# Side-chain choices for a minibinder against sigma-24

The site on the bacterial RNA polymerase subunit sigma-24 poses a mixed chemical problem. Aromatic and aliphatic side chains lie among acidic and basic ones, so a binder must cover greasy surface without stranding a charge. The starting design is a helical minibinder of 72 residues.

Target sequence: MDEHDAIEKCQKGELEHFSVLYEEYFQKIYNFLYYRTFHKETAEDITSKTFIKALEKIGTFEEGKGTFSAWIYRIARNTLFDHWRVSKETVDIEEVWEIGESDKVEEGLDLKEDIGKAQKYLKKLPKDQRDVVLMRVWDELSYKEIADITGKSEGACKVMFSRVINKLRKEI

Starting design: MSKKELYIGLYLIAFGNSIEEAAKFLANYELGDYDAWDKLTKEEKKEYKKKAIKYLKKFIKKLKKSPDEFIE

A model of the two together, with the target as the first chain:
């Protein structure tokens, strides 16, 4: 049974077919959440919540307005943001990088400084910009898919990613 | 350097708080097991720390030389 058939049957109330969608997307959604939470149990909890919400909301999905992939990633992203609303990111850049003595000598004295500058800039990015960067580089989503997930234009997503990369070059 | 290798470097800088965390991300990613890092010996962890540093070096060098290769 393909994705389209499984969606259609679920929308008609035959929810036993949701397992096809779960099996297709579980690993993708778990990866998306794990590499944003860096904690297995948290990623598992948010993944479970994502699929419960997707099952509850599948009757609202409209194939003409976007892909199911973008739709379920949007649910995952929103569930993650709900999780983050009570969390504070506490990162002290001065404590971050313990680079070995031999590595410092091998590449010169700039590696730790260059990493620190790049990280300082990336940590200052608005969460929506950092998310676009992650979706492009780690989740390997197209700019079109990212646009569908975030509600931004495809051009805006590409411009945003390009600006991040170019600014990183200038900071180091 | 492949596009994926460049992106690994970017991820490690953006989301790692230390070389140890970067090495953990890398080990779990390469071994396909989210528990892989916790199963590694101390020496294996040291090797992933060295590998993470190599990815970071490659990223920094490429960013200085050819930033447009990231953007496609």
């Amino acid at each position: 049974m393909d994705e389209h058939d499984a969606i259609e049957k679920c929308q008609k109330g035959e929810l036993e077919h949701f397992s096809v969608l779960y099996e297709e997307y579980f690993q993708k959604i778990y990866n998306f959440l794990y590499y944003r939470t860096f904690h297995k149990e948290t990623a598992e909890d948010i993944t479970s919540k994502t699929f419960i919400k997707a099952l509850e909301k599948i009757g609202t999905f409209e194939e003409g307005k976007g892909t199911f992939s973008a739709w379920i990633y949007r649910i995952a992203r929103n569930t993650l943001f709900d999780h983050w609303r009570v969390s504070k990111e506490t990162v002290d850049i001065e404590e971050v990088w313990e680079i070995g003595e031999s590595d410092k000598v091998e590449e010169g004295l700039d590696l730790k400084e260059d990493i620190g500058k790049a990280q300082k800039y990336l940590k200052k990015l608005p969460k929506d910009q950092r998310d676009v960067v992650l979706m492009r580089v780690w989740d390997e989503l197209s700019y079109k898919e990212i646009a569908d997930i975030t509600g931004k234009s495809e051009g805006a997503c590409k411009v945003m990613f390009s600006r991040v990369i170019n600014k990183l070059r200038k900071e180091i | 350097m492949s596009k994926k290798e460049l992106y690994i470097g970017l991820y490690l800088i953006a989301f790692g708080n230390s070389i140890e965390e970067a090495a953990k991300f890398l080990a779990n990613y390469e071994l396909g097991d989210y528990d892989a890092w916790d199963k590694l010996t101390k020496e294996e962890k040291k090797e992933y720390k060295k590998k993470a540093i190599k990815y970071l070096k490659k990223f920094i060098k490429k960013l200085k030389k050819s930033p447009d290769e990231f953007i496609e």

All structures and effects here come from computer prediction, and none is confirmed by experiment. Each mutant is compared with the parent, the best design up to that point. Mutations are always in the binder, and target residues are identified as such.

## The loops and helix 4

Leu12 to His, Asp68 to Asn and Glu72 to Ala together are predicted to diminish binding sharply. In the parent, Leu12 and Asp68 only graze the target, while Glu72 makes a backbone hydrogen bond to target Arg136. The mutant cannot be placed reliably, leaving the cause open.

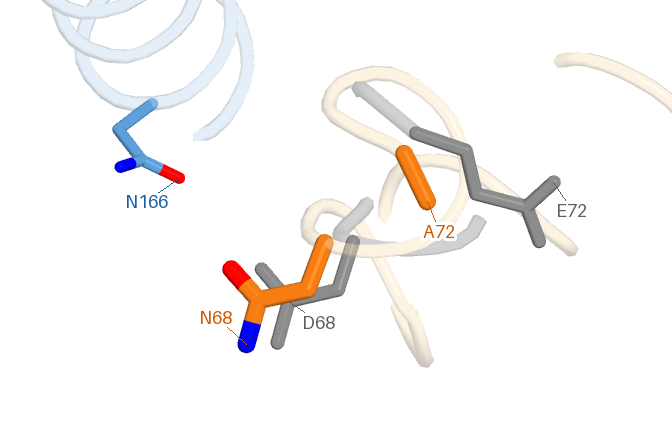
Glu72 to Ala and Asp68 to Asn near target Asn166, with old side chains gray, new ones orange and target residues blue. In every panel, a dashed line is a polar contact in that particular model; the text follows the consensus of the predictions, so the two can differ.

With Tyr34 to Asn and Ile60 to Arg, the modelled interface deteriorates and the pose becomes uncertain. The binder's Tyr34 hydrogen-bonds to target Gln27 and Asn31 and lies against target Tyr30, Tyr34 and Tyr35, a cluster that Asn is probably too small to cover. Arg60 also puts a charge where Ile meets target Asp114 and Ile172.

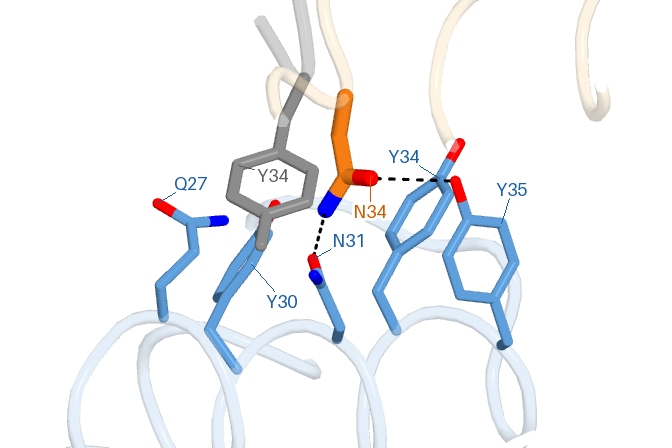
Tyr34 to Asn, with target Gln27, Tyr30, Asn31, Tyr34 and Tyr35.

Ser18 to Val with Lys57 to Arg scores far below the parent, without a dependable pose. Ser18 brushes target Trp97, and Lys57 forms a salt bridge with target Asp103. Arg keeps the positive charge, so these contacts offer no ready explanation.

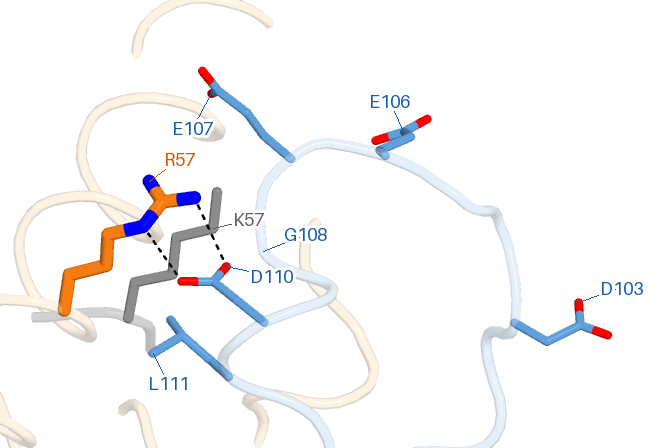
Lys57 to Arg, with target Asp103, Glu107 and Leu111.

## Helix 1 and the C-terminal tail

Tyr7 to Ala, Leu12 to Lys and Ala14 to Glu are jointly expected to reduce affinity. The parent's Tyr7 rests on target Val137 and Phe161, and Ala14 on target Leu122. The mutant's placement is unresolved, but removing a ring and adding charges plausibly suits this nonpolar surface poorly.

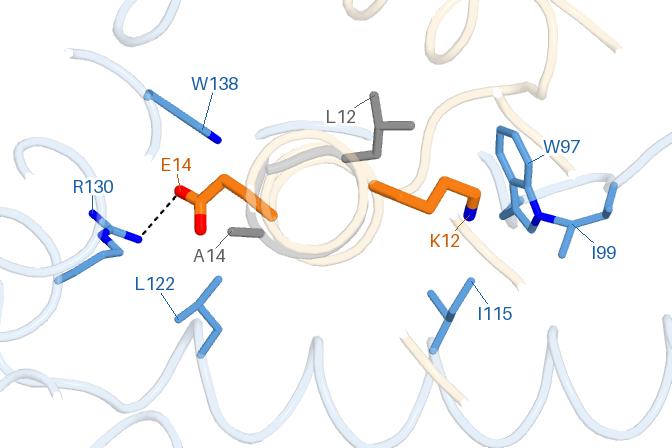
Ala14 to Glu and Leu12 to Lys, with target Trp97, Leu122 and Arg130.

Lys4 to Arg with Ile71 to Lys is predicted to be harmful. Arg4 preserves the salt bridge to target Glu140. Ile71 lies against target Lys158, Ser162 and Ile165 and makes a backbone hydrogen bond to target Tyr143, whereas Lys71 finds no lasting partner, making it the likelier cause.

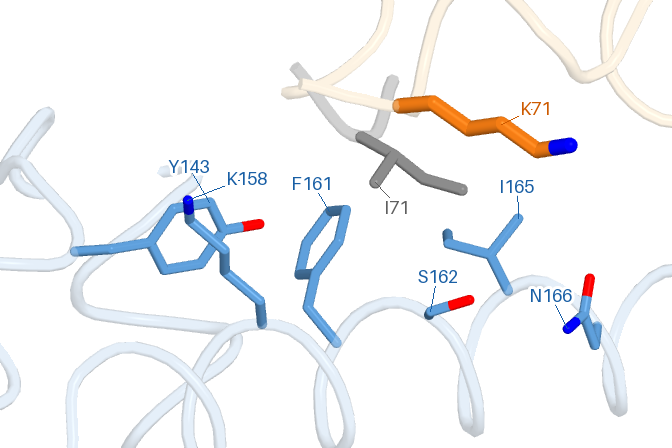
Ile71 to Lys, with target Tyr143, Lys158, Ser162 and Ile165.

The modelled interface deteriorates badly with Ile13 to Ser and Ile71 to Trp, and no clear pose emerges. Ile13 covers target Ala118, Gln119 and Leu122. Ser offers much less nonpolar surface there, while Trp may be too bulky for the tail's site.

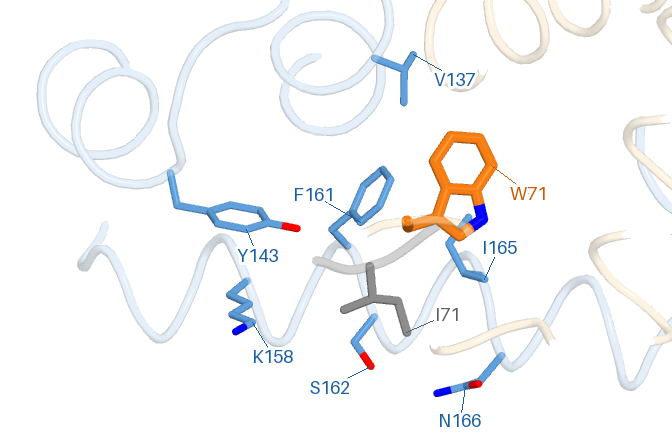
Ile71 to Trp laid onto the parent's pose, with target Tyr143, Phe161 and Ile165.

Asn28 to Ile with Pro67 to Phe is predicted to diminish binding greatly. Asn28 hydrogen-bonds to target Tyr34, which an Ile side chain cannot do. Pro67 sits against target Arg169 and may stiffen the tail. With the mutant's position uncertain, neither explanation can be singled out.

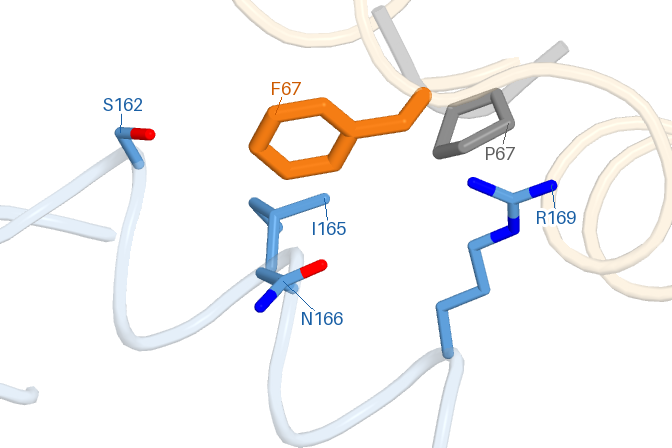
Pro67 to Phe, with target Ile165, Asn166 and Arg169.

Ile19 to Trp with Ile60 to Met scores below the parent and yields no trustworthy pose. Ile19 lies along target Trp97, Glu98 and Ile99, and Ile60 meets target Asp114 and Ile172. Both replacements are hydrophobic, suggesting that shape matters too.

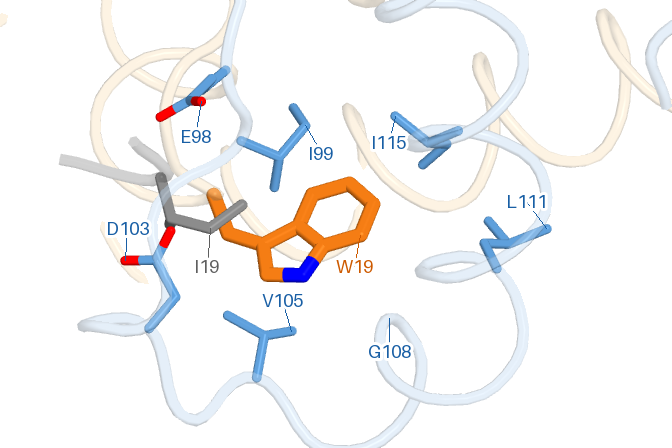
Ile19 to Trp, with target Glu98, Ile99 and Leu111.

Phe15 to Trp with Pro67 to Glu is expected to reduce affinity. Trp15 extends the contact with target Leu134 to Arg130 and Val133. Glu67 trades proline's packing on target Arg169 for a backbone hydrogen bond, and the binder's Asp68 gains a salt bridge to that arginine. These added contacts do not explain the decline.

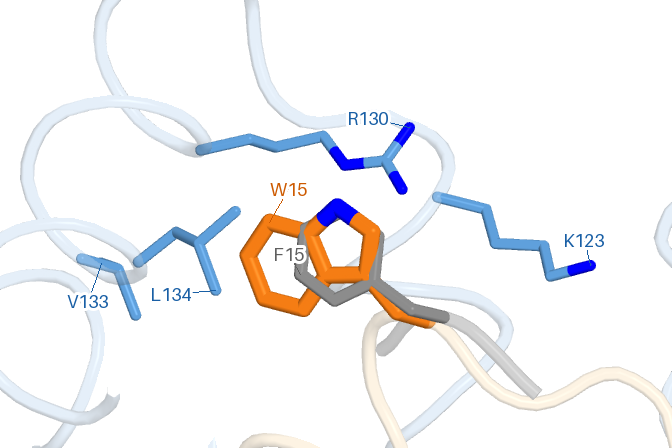
Phe15 to Trp, with target Arg130, Val133 and Leu134.

## The helical faces

Ile8 to Leu, Tyr11 to Ala and Gly32 to Asn together are predicted to boost binding, and this mutant becomes the parent. Leu8 keeps the contact with target Trp138, and position 32 stays clear of the target. Ala11 also touches Trp138 but gives up tyrosine's contacts with target Tyr35 and Leu134. The binder's Phe15 now reaches target Tyr35 and Trp138, so the smaller residue may make room for a neighboring ring, although no mutant tests it alone.

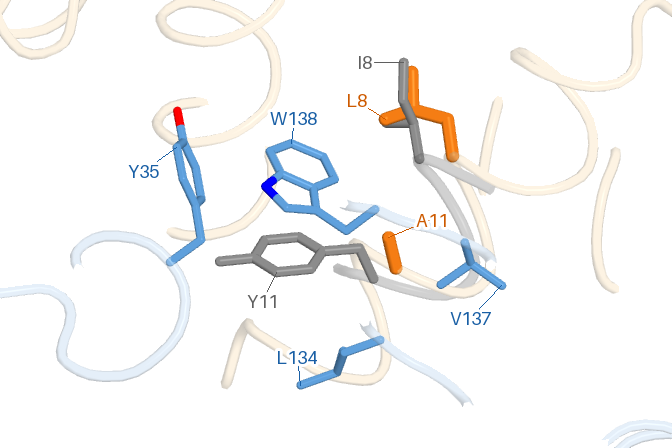
Tyr11 to Ala and Ile8 to Leu, with target Tyr35, Leu134 and Trp138.

Phe25 to Trp with Leu63 to Glu is predicted to be very harmful, leaving no reliable pose. Phe25 meets target Phe38, where a larger ring may crowd. Leu63 nestles among target Ile165, Leu168, Arg169 and Ile172, a largely greasy setting likely to penalize a buried carboxylate.

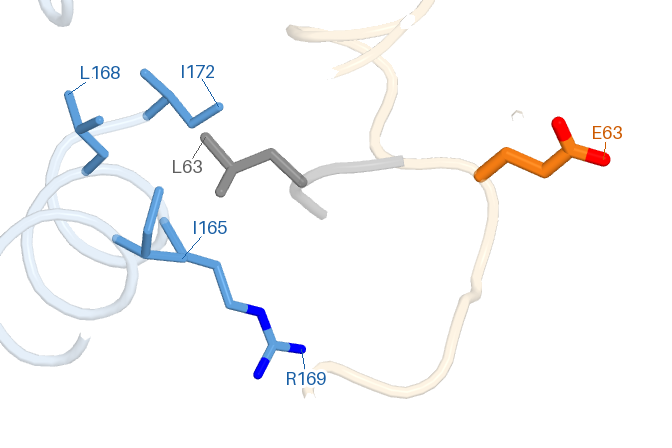
Leu63 to Glu laid onto the parent's pose, with target Ile165, Leu168, Arg169 and Ile172.

Leu10 to Gln with Phe59 to Arg scores far below the parent. Leu10 contacts target Leu122, while Phe59 skims target Leu168. The mutant has no settled placement. Both mutations put polar groups by leucines and could also disturb the binder's own core.

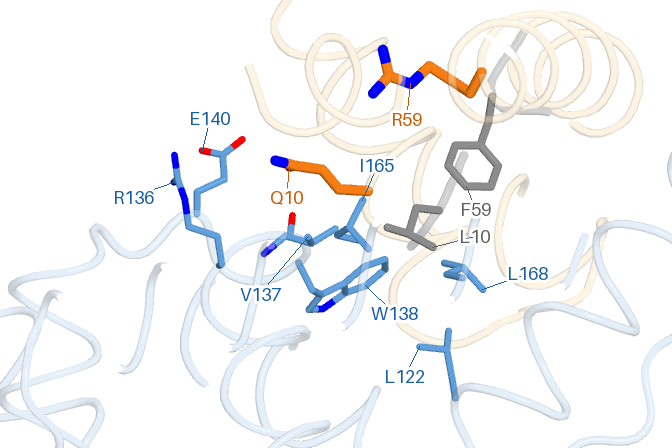
Leu10 to Gln and Phe59 to Arg, with target Leu122, Val137 and Leu168.

Tyr7 to Trp, Asn28 to Tyr and Ile60 to Lys are expected to reduce affinity severely, and the pose is again uncertain. Asn28 barely reaches target Tyr35. Trp may overfill Tyr7's place on target Val137 and Phe161, and Lys replaces a branched hydrophobe against target Leu111, Asp114 and Ile172.

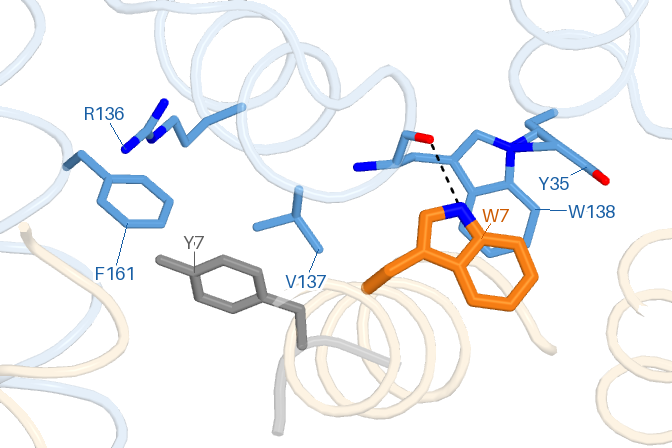
Tyr7 to Trp, with target Val137, Trp138 and Phe161.

Lys57 to Glu with Leu63 to Ala is predicted to be roughly neutral, and the parent stays. Glu57 loses the salt bridge to target Asp103 but still touches target Leu111. Ala63 only grazes target Arg169 and Ile172. Neither the bridge nor leucine's bulk appears essential, though new contacts elsewhere, such as the binder's Phe25 with target Tyr35, may compensate.

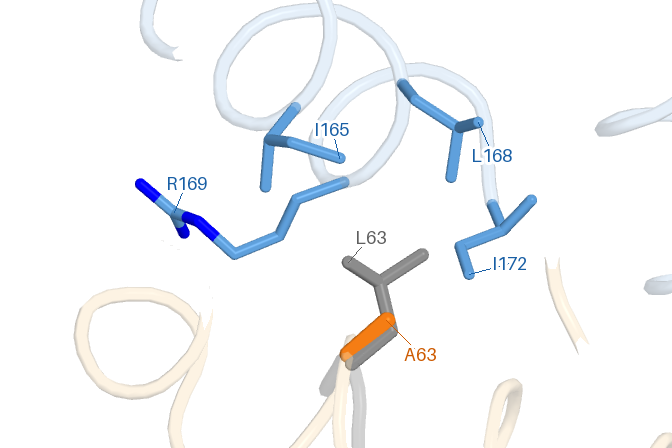
Leu63 to Ala, with target Ile165, Leu168, Arg169 and Ile172.

With Ser18 to Leu and Lys57 to Tyr, the modelled interface deteriorates steeply and no convincing pose remains. Losing the bridge to target Asp103 seems an insufficient reason, since Glu57 loses it too. Bulk at 57 or a hydrophobe at 18, beside target Trp97, could be responsible.

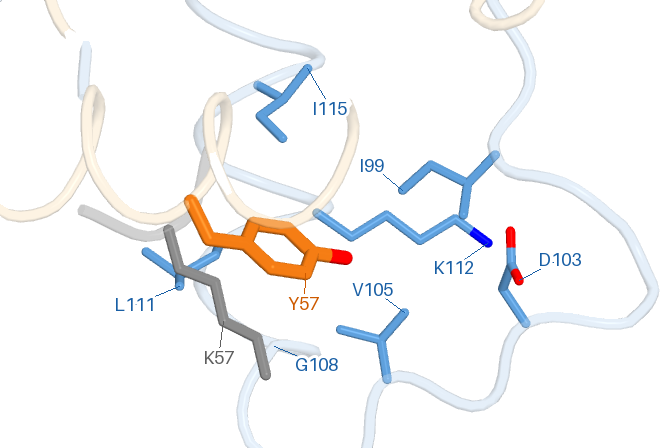
Lys57 to Tyr, with target Asp103, Leu111 and Ile115.

## The tail and the loop after helix 1

Ala14 to Gly with Phe70 to Asn is predicted to diminish binding heavily. Ala14 lightly touches target Leu122 and Leu134, and Phe70 leans on target Ile165, but neither replacement holds a contact. The binder's Leu8 also leaves target Trp138. Glycine may loosen helix 1, while polar Asn is a poor partner for isoleucine.

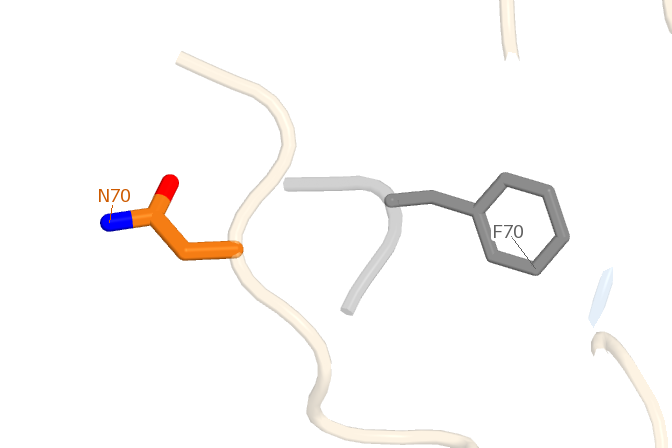
Phe70 to Asn, with the parent laid onto the new pose and no target residue near enough to draw.

Asn17 to Leu with Phe25 to Ala is expected to enhance affinity, and both mutations carry forward. Asn17 hydrogen-bonds to target Gln119 and Lys123, whereas Leu17 settles against target Phe38 and Ile93. Position 25 shifts from target Phe38 to Tyr35. The smaller residue may free Phe38 for the leucine, so the two could act together.

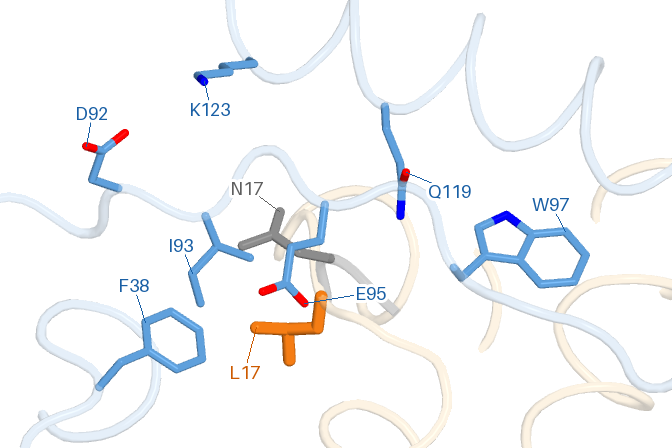
Asn17 to Leu, with target Phe38, Ile93, Gln119 and Lys123.

The modelled interface improves with Ser18 to Asp and Phe70 to Leu, and both are kept. Ser18 skims target Glu95, and Asp18 is similarly peripheral, near target Trp97 and Glu98. Leu70 retains the contact with target Ile165, which the binder's Ile71 now shares. A closer fit of the tail is plausible, though the mutations are not tested separately.

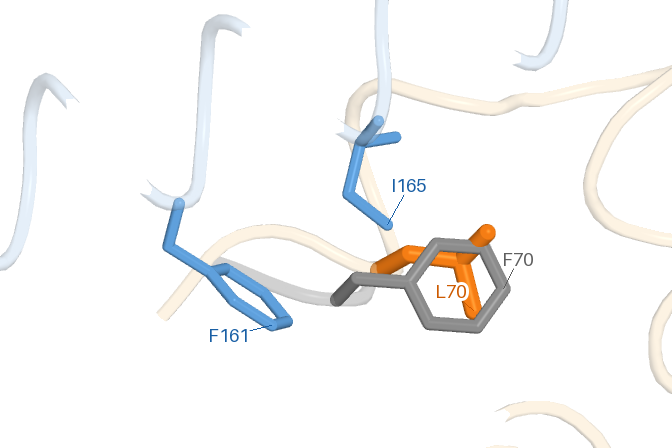
Phe70 to Leu, with target Phe161 and Ile165.

## The whole interface

This last mutant is the best overall, scoring far above the starting design with a confidently modelled interface. It carries Leu8, Ala11, Leu17, Asp18, Ala25, Asn32 and Leu70.

Final design: MSKKELYLGLALIAFGLDIEEAAKALANYELNDYDAWDKLTKEEKKEYKKKAIKYLKKFIKKLKKSPDELIE

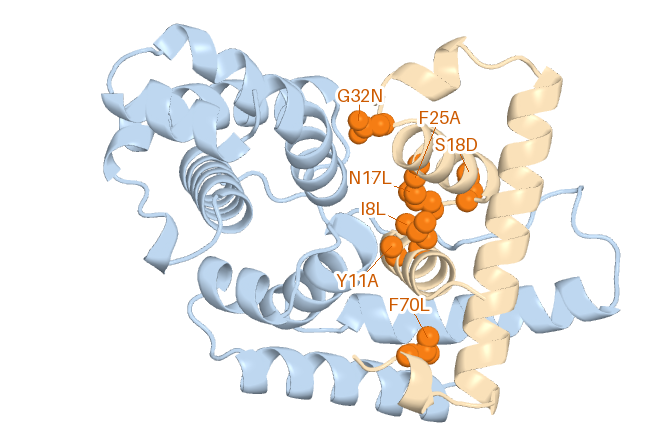
The final complex, with the target pale blue, the binder pale orange and side chains that differ from the start as orange spheres.

The predictions favor a closely fitted nonpolar face on helix 1. Tyr7 and Leu10 cover target Val137 and Phe161, Leu8 meets target Trp138, and Ile13 meets target Leu122. Small residues at 11 and 25 accompany Phe15 and Leu17 around target Tyr35, Phe38 and Trp138, while the binder's Tyr34 serves target Phe26 and Tyr30.

On helix 4 and the tail, the models favor aliphatic side chains: Ile60 against target Leu111, Ile115 and Ile172, and Leu70 and Ile71 against target Ile165. Position 63 accepts Leu or Ala. Salt bridges link binder Lys4, Asp35 and Lys64 to target Glu140, Lys40 and Asp114, respectively.

The predictions argue against charged or polar replacements at 10, 13, 60, 63, 70 and 71, hydrophobes at 18, replacing Pro67, and enlarging contact residues to Trp. Every mutant combines mutations, so these preferences remain inferences.